# Editing a minibinder against a Bacteroidales DUF2691 family protein

Target sequence: MQNLRSIMMKNRLQFLLRKNAGKQHLEIYQEEVSKLVIGKDIKVMSLEESDMILKMISDNMLFEQSNLAWSAKQIPFQDKHILKKIISDIQLKYDDIVYMQIKNSDICGLALLDRIDMFNVSFHYEDDSSGLITFYDKSLTNMLVVDFYEEWNEYFYDIEIHGKQWSYLVL

Starting binder, 68 residues: FKSEEDRREFFEALRENRREFLQAVEDLEEKMEENYPPGDPPLYRHYKGQIRIHYGLKLKRILRRYLG

Folding the sequences together gives this model.
Amino acid sequence: MQNLRSIMMKNRLQFLLRKNAGKQHLEIYQEEVSKLVIGKDIKVMSLEESDMILKMISDNMLFEQSNLAWSAKQIPFQDKHILKKIISDIQLKYDDIVYMQIKNSDICGLALLDRIDMFNVSFHYEDDSSGLITFYDKSLTNMLVVDFYEEWNEYFYDIEIHGKQWSYLVL
Amino acid sequence: FKSEEDRREFFEALRENRREFLQAVEDLEEKMEENYPPGDPPLYRHYKGQIRIHYGLKLKRILRRYLG
């Protein structure tokens, strides 16, 4: 039995199973994307394209792991000016596409936004076990993490910024 | 801690957070390519990093809730 051939067949099967699961969720996933973004007809990338991008992000972030430069925690949901300011500051200096990763991007694909200010900061995205909202720049060296959550019947969000270019833009 | 009940709730919250983290990693391993050459596959590394960020944030919330 060829070990390499067996690995290749297992990897292909796992990818096809993931892609099939994504097809079952795609309608719900597209609705979730549309709630998070201002605009219509937001592109959802193929799983193949998404995996290539995420592998490149992994390689770049391996070299940038110590570059957490900014965070804010437990911001009340009604206090959106911090998130709006961060989005605005990034958009001012970075006018290009972003990749958006949310729950089920791993089976459905990344969303591709023309601009970061297309993010709908007024939307309430409920947390689950893996439910970060994450944005990546075109260079794949910066990311913005937003995590909405509930405590004691009140809603909050946390923000983290990784990468030098975006971290310095908001300070 | 303000009470024995708060102390028990704190440690239970810590244990639950760790359990959920480990479960998320196990679920990821069932979905993703395994590392058959030495080292982590890039895609697996990426999603595991996301899981670490998520449960790290949840840990910080637990610490704030009970320890200030």
């Amino acid at each position: 039995m060829q070990n390499l051939r067996s690995i290749m067949m297992k990897n292909r099967l796992q990818f096809l199973l993931r892609k099939n699961a994504g097809k079952q969720h795609l309608e719900i996933y597209q609705e979730e994307v549309s709630k998070l973004v201002i605009g219509k007809d937001i592109k959802v990338m193929s799983l193949e394209e998404s995996d290539m991008i995420l592998k490149m992000i992994s390689d770049n972030m391996l070299f940038e792991q110590s570059n957490l430069a900014w965070s804010a925690k437990q911001i009340p949901f009604q206090d959106k000016h911090i998130l709006k300011k961060i989005i605005s500051d990034i958009q001012l200096k970075y006018d290009d596409i972003v990749y958006m990763q949310i729950k089920n991007s791993d089976i459905c694909g990344l969303a591709l936004l023309d601009r970061i200010d297309m993010f709908n900061v007024s939307f309430h995205y409920e947390d689950d076990s893996s439910g970060l909202i994450t944005f990546y720049d075109k260079s794949l060296t910066n990311m913005l993490v937003v995590d909405f959550y509930e405590e004691w019947n009140e809603y909050f969000y946390d923000i983290e910024i990784h990468g030098k270019q975006w971290s310095y833009l908001v300070l | 801690f303000k009470s024995e009940e708060d102390r028990r709730e704190f440690f239970e919250a810590l244990r639950e957070n760790r359990r959920e983290f480990l479960q998320a990693v196990e679920d990821l391993e069932e979905k993703m390519e395994e590392n058959y050459p030495p080292g982590d596959p890039p895609l697996y590394r990426h999603y595991k990093g996301q899981i670490r960020i998520h449960y790290g944030l949840k840990l910080k919330r637990i610490l704030r809730r009970y320890l200030g």

The binder's second helix ran from a helical patch of the target (Leu54, Lys55, Ser58), past Gln101 and Leu132, to strands bearing Asp147 and Asp158. Its first helix met the target's Gln14 and Asp106. All structures and effects described here were predicted by computation and assessed at the interface, not measured.

Edited residues belong to the binder, and the partners they touch belong to the target.

## Methionine in place of Leu57, arginine in place of Lys60

Leu57 packed on the target's Lys73, Asp147 and Asp158, while Lys60 sat near the like charge of Lys73. Predicted affinity rose, and this candidate became the current lead. Met57 lay against Asp147, Asp158 and Glu160. Arg60 formed a salt bridge with Glu160, as did the binder's Arg65 with Glu151. A better fit to these acidic strands may explain the gain, though neither edit was isolated.

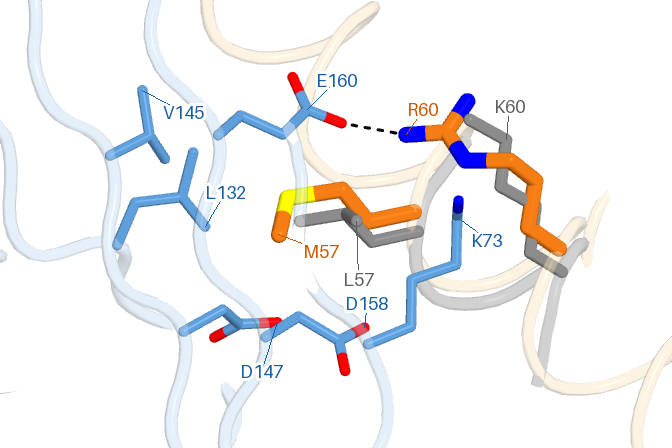
Met57 and Arg60 near Lys73, Asp147, Asp158 and Glu160, with old side chains gray, new ones orange and target residues blue. In every panel, a dashed line is a polar contact in that particular model; the text goes by what most predictions agree on, which may be fewer bonds.

## Phenylalanine in place of Tyr47

Tyr47 rested on Leu54 and Asp106. The edit was predicted to be neutral and was not kept. Phenylalanine held both contacts, suggesting that the hydroxyl contributed little.

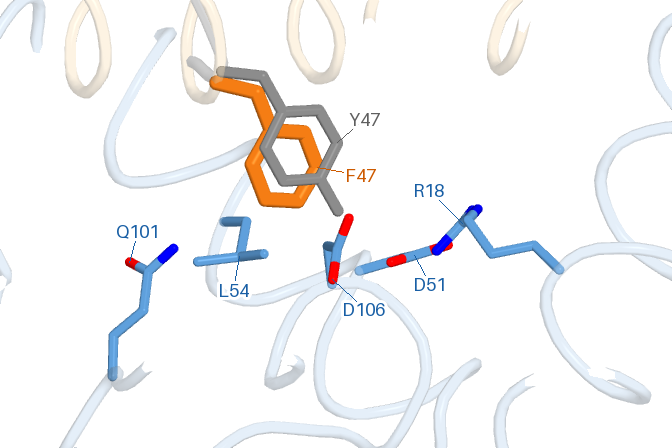
Phenylalanine in place of Tyr47, near Leu54 and Asp106.

## Leucine in place of Lys31, phenylalanine in place of Leu43 and His46, tyrosine in place of Ile53

Lys31 paired with Asp106, and Leu43 touched Asp51, Leu54 and Lys55. His46 packed on Leu54, Ile57 and Phe63 and hydrogen-bonded to Gln101; Ile53 met Phe63 and Leu132. Predicted affinity fell sharply, with no reliable binding mode. Three bulkier side chains may have crowded the interface.

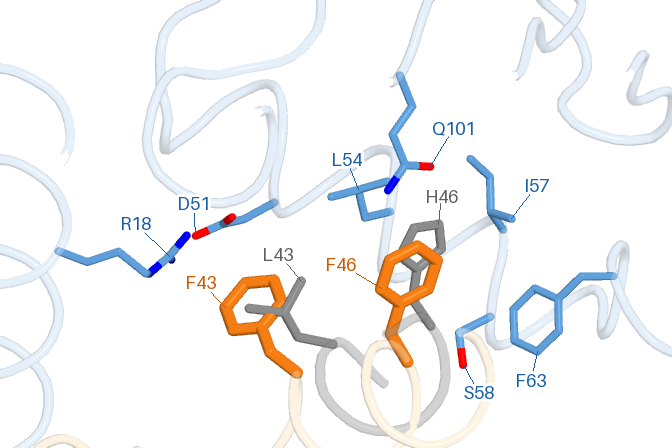
Phenylalanines at 43 and 46, near Asp51, Leu54, Ile57 and Gln101.

## Aspartate in place of His46

His46 combined nonpolar packing with its hydrogen bond to Gln101. This single edit was predicted to be strongly deleterious, and the binder could not be placed confidently. A short, charged side chain probably suited the pocket of Leu54, Ile57 and Phe63 poorly.

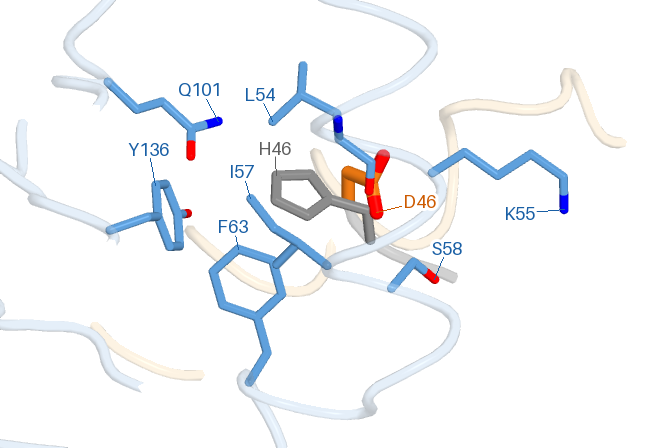
Aspartate in place of His46, near Leu54, Ile57, Phe63 and Gln101.

## Glutamine in place of Met32, glutamate in place of Ile53, aspartate in place of His54, threonine in place of Lys58

Ile53 and His54 both touched Leu132, and Ile53 also met Phe63; the other two had no stable partner. Predicted affinity was far lower, and the placement uncertain. Two carboxylates beside a hydrophobic patch were a plausible cause.

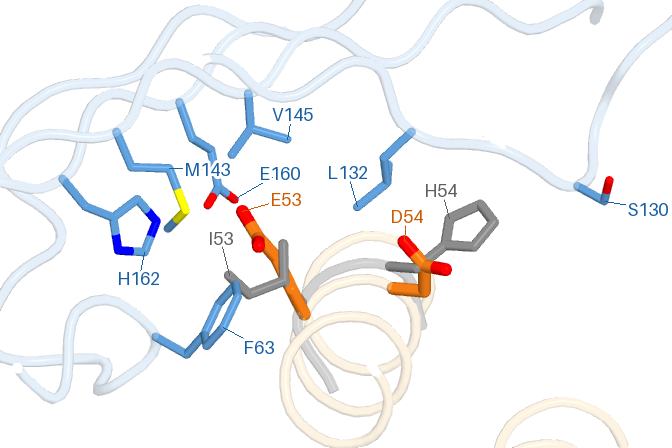
Glu53 and Asp54 overlaid on the earlier pose, near Phe63, Leu132 and Glu160.

## Lysine in place of His54, leucine in place of Met57

His54 leaned on Leu132, and Met57 on Asp147, Asp158 and Glu160. Predicted affinity was about unchanged, so the current lead stood. Both replacements kept those contacts, and Leu57 added Lys73. Either flexible nonpolar residue seemed to serve at 57.

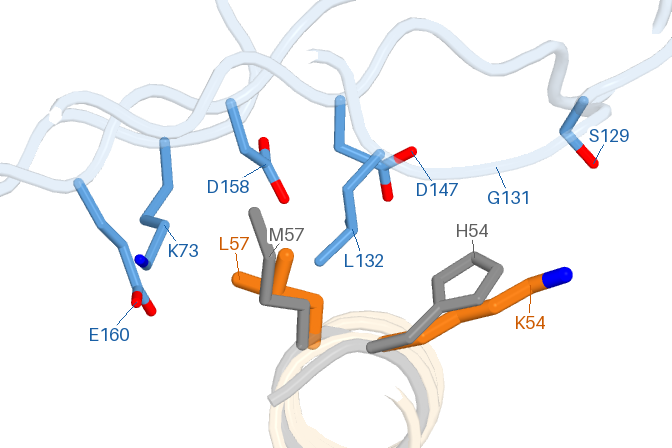
Lys54 and Leu57 near Lys73, Leu132, Asp147 and Asp158.

## Glutamate in place of Asp40

Asp40, in the loop between the binder's helices, formed a salt bridge with Lys55. Predicted affinity decreased. Glutamate found no steady partner, and the binder's Leu43 also lost Lys55. The extra methylene probably misplaced the charge.

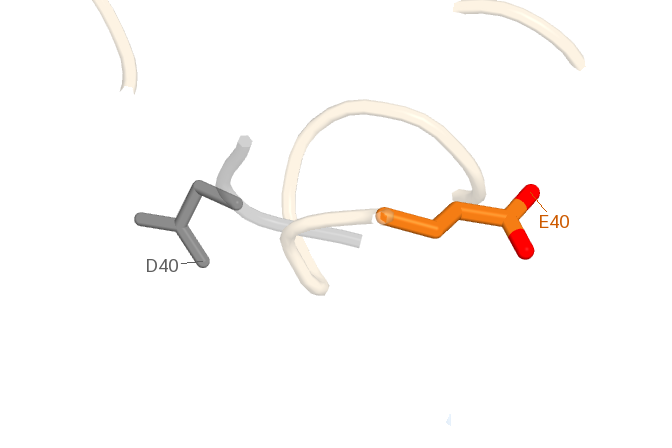
Glutamate in place of Asp40, with the old binder overlaid on the new pose and no target residue near enough to draw.

## Alanine in place of Gly49, phenylalanine in place of Met57

Gly49 grazed Phe63, while Met57 covered the acidic strands. The pair was predicted to be deleterious. Yet Ala49 packed on Phe63, Phe57 added Leu132 and Val145, and the binder's Tyr36 reached Arg18. These added contacts did not explain the loss.

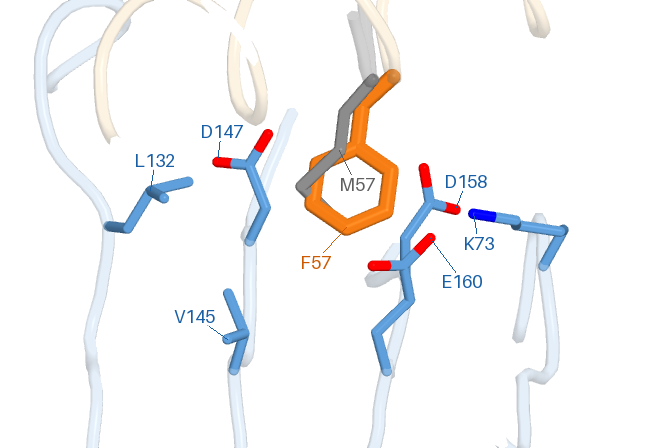
Phenylalanine in place of Met57, near Leu132, Val145, Asp147 and Glu160.

## Serine in place of Leu43, asparagine in place of Gln50, phenylalanine in place of Ile53, tyrosine in place of Arg61

Leu43 sat on the helical patch, Gln50 hydrogen-bonded to Gln101, and both Gln50 and Ile53 touched Phe63. Arg61 bridged Asp147 and Asp158. Predicted affinity fell steeply, and no dependable pose emerged. Lost packing and lost charge pairing could both have contributed.

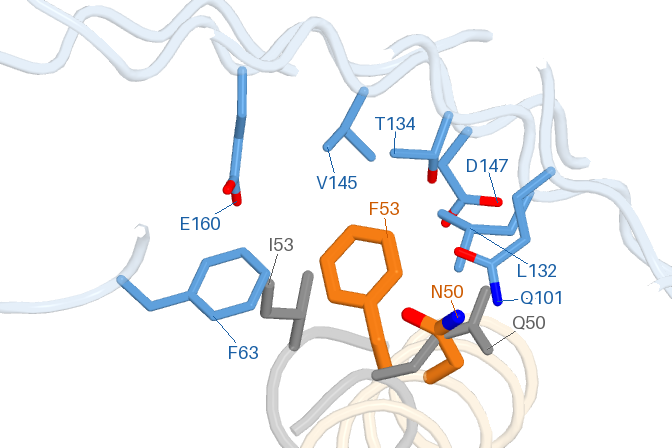
Asn50 and Phe53 near Phe63, Gln101 and Leu132.

## Tyrosine in place of Asn35

Asn35, on the first helix, only brushed Lys10. Predicted affinity increased greatly, making this candidate the current lead. Tyr35 packed on Leu17, Arg18 and Ile107. The binder's Glu33 and Tyr36 gained backbone hydrogen bonds to Gln14, and Tyr36 settled against Arg18. The ring probably covered nonpolar surface beyond asparagine's reach, anchoring its neighbors too.

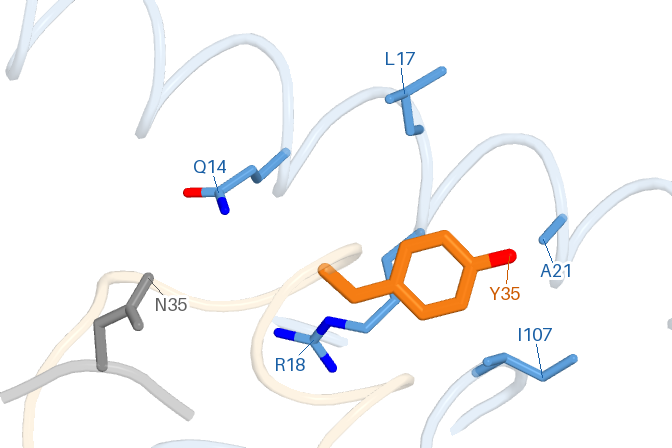
Tyrosine in place of Asn35, near Leu17, Arg18 and Ile107, with the old binder overlaid on the new pose.

## Lysine in place of Arg60 and Arg61

Arg60 paired with Glu160, close to Lys73; Arg61 bridged Asp147 and Asp158 and packed on Tyr149. Predicted affinity was lower. Lys60 kept Glu160, but Lys61 lost Asp158. The binder's His46 also lost Tyr136, and His54 its hydrogen bond to Asp147. Arginine's broad guanidinium may span two carboxylates better than lysine's amine, although the edits came together.

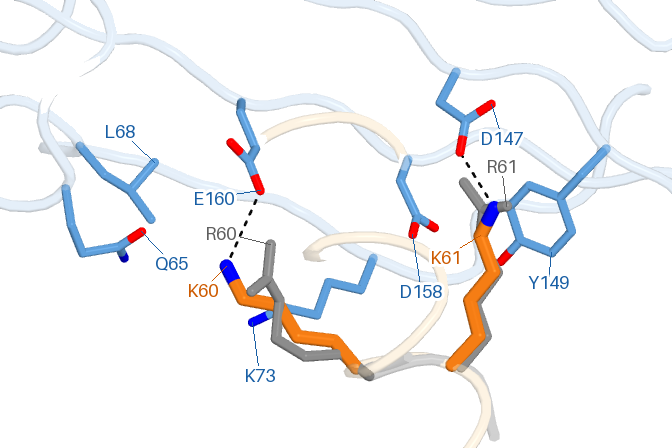
Lysines at 60 and 61, near Lys73, Asp147, Asp158 and Glu160.

## Lysine in place of His54

His54 packed on Leu132 and hydrogen-bonded to Asp147. The edit was predicted to be neutral and was set aside. Lysine kept only the packing, so that hydrogen bond appeared dispensable.

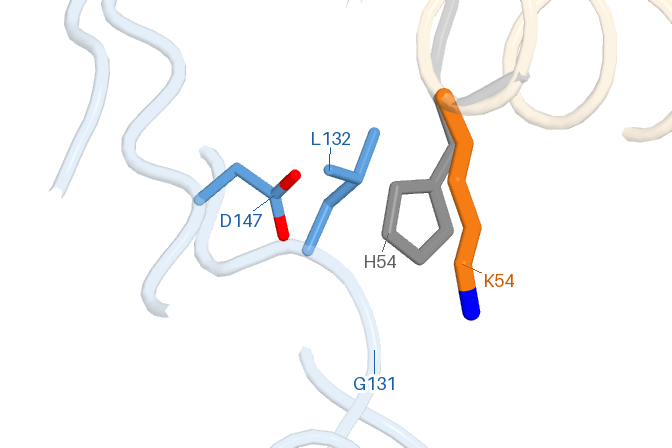
Lysine in place of His54, near Leu132 and Asp147.

## Glutamate in place of Tyr35, histidine in place of Leu43, lysine in place of Ile53, leucine in place of Arg65

Tyr35, Leu43 and Ile53 occupied the patches around Leu17, Leu54 and Phe63 respectively. Arg65 paired with Glu151 and touched Trp152. Predicted affinity decreased drastically, leaving no trustworthy pose. Making three packing residues polar or charged probably removed too much hydrophobic contact.

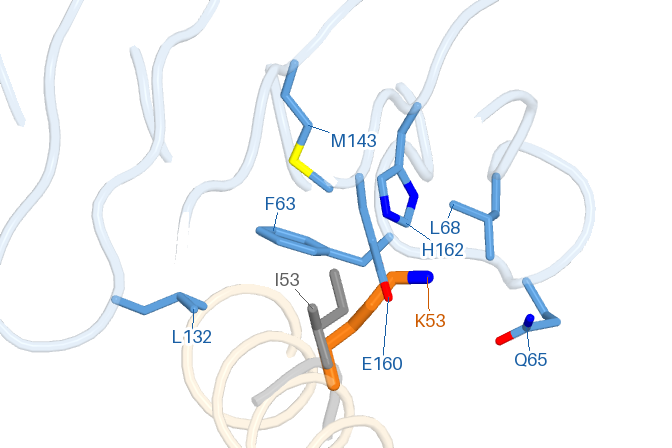
Lysine in place of Ile53, overlaid on the earlier pose near Phe63, Leu132 and His162.

## Lysine in place of Glu34 and His54, methionine in place of Gln50, histidine in place of Arg65

Glu34 skimmed Gln14, and Gln50 met Phe63 and Gln101. His54 touched Leu132 and Asp147, and Arg65 touched Glu151 and Trp152. The combination was predicted to be beneficial and became the current lead, with all four edits carried forward.

Met50 gave up Gln101 and packed on Phe63 and Thr134. Lys34 still skimmed Gln14, Lys54 kept Leu132, and His65 kept Trp152. The binder's Tyr36 traded its bond to Gln14 for one to the Asp106 backbone, while Pro37 packed on Gln14. Methionine may have suited its largely nonpolar surroundings, but only Lys54 had been tried alone, with no predicted gain.

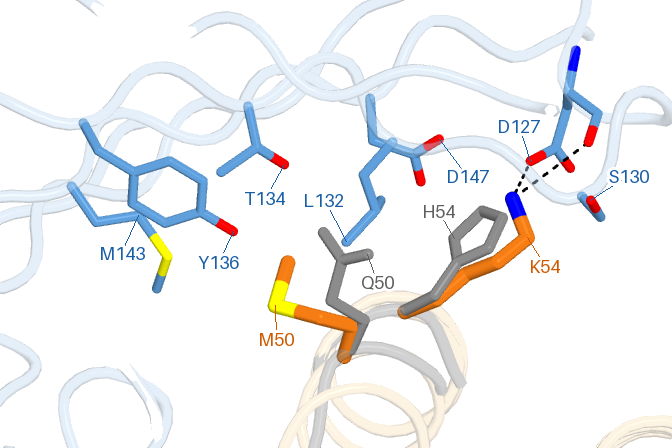
Met50 and Lys54 near Leu132, Thr134, Tyr136 and Asp147.

## Proline in place of Asp40, phenylalanine in place of Pro42, asparagine in place of Arg45, arginine in place of Lys54

Asp40 paired with Lys55, Pro42 met Lys55 and Ser58, Arg45 bonded to Ser58 and Asp59, and Lys54 touched Leu132. Predicted affinity was much lower. Pro40 and Asn45 had no lasting partners, and Phe42 packed on Asp51, Leu54 and Lys55 without the backbone bond to Ser58. Arg54 gained Asp147 and the Asp128 backbone, but the binder's Ile53 lost Leu132. The polar contacts lost along the helical patch probably outweighed the additions.

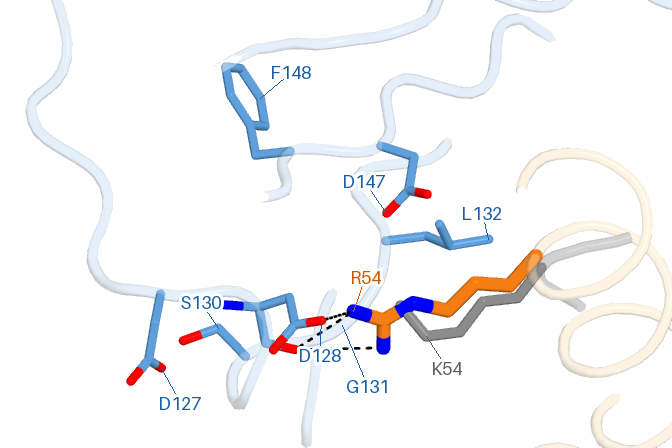
Arginine in place of Lys54, near Asp128, Leu132 and Asp147.

## Methionine in place of Lys34, serine in place of Tyr35

Lys34 made glancing contact with Gln14, and Tyr35 packed on Leu17, Arg18 and Ile107. Predicted affinity fell a long way. Met34 had no steady contact, and Ser35 merely grazed Ile7. The binder's Glu33 lost Gln14, and Tyr36 lost Arg18. This largely reversed the contacts gained with tyrosine, pointing to the missing ring as the likely cause.

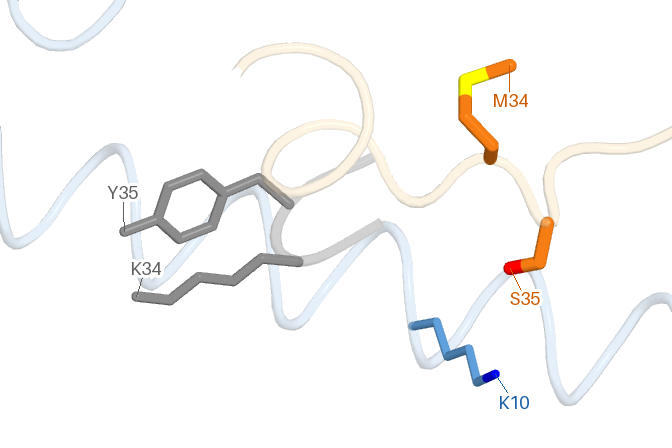
Met34 and Ser35 near Lys10, with the old binder overlaid on the new pose.

## Glutamine in place of Arg60

Arg60 formed a salt bridge with Glu160. Predicted affinity held roughly level, and arginine stayed. Glutamine made no consistent contact, so the bridge seemed to add little on balance.

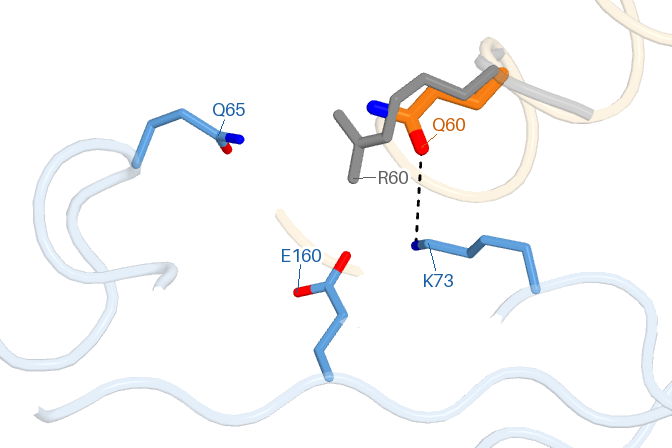
Glutamine in place of Arg60, near Gln65, Lys73 and Glu160.

## The resulting design and what the target favors

The best design carried Lys34, Tyr35, Met50, Lys54, Met57, Arg60 and His65. Its interface was modelled confidently, and its predicted affinity was far higher than at the start.

Best design: FKSEEDRREFFEALRENRREFLQAVEDLEEKMEKYYPPGDPPLYRHYKGMIRIKYGMKLRRILRHYLG

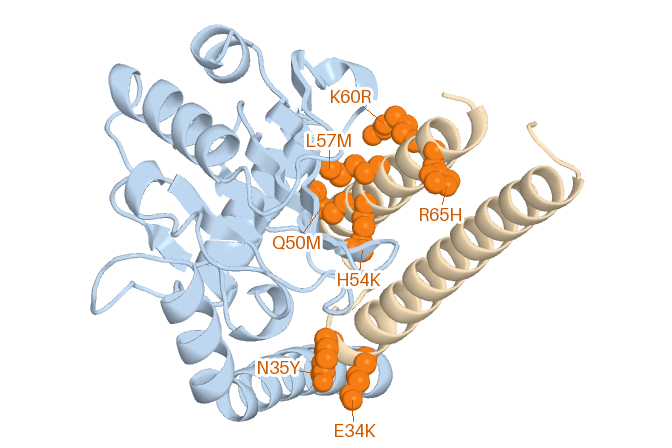
The whole complex, with the target pale blue, the binder pale orange and side chains changed from the start as orange spheres.

The predictions favored tyrosine at binder position 35, against the target's Leu17, Arg18 and Ile107; this was the clearest single gain. They also favored histidine over aspartate at 46, between Leu54 and Gln101, and aspartate over glutamate at 40, opposite Lys55.

Evidence from combined edits was less direct. It supported medium-sized nonpolar residues at 43, 50 and 53, against the target's Leu54, Phe63 and Leu132, and methionine or leucine at 57. It also supported keeping Pro42 and Arg45 near Ser58, and Arg61 across Asp147 and Asp158. Position 47 tolerated phenylalanine, 54 histidine or lysine, and 60 glutamine.

The predictions argued against charged residues on the hydrophobic patches, a small side chain at 35, and assuming that bulkier rings along the second helix would help simply by touching more of the target.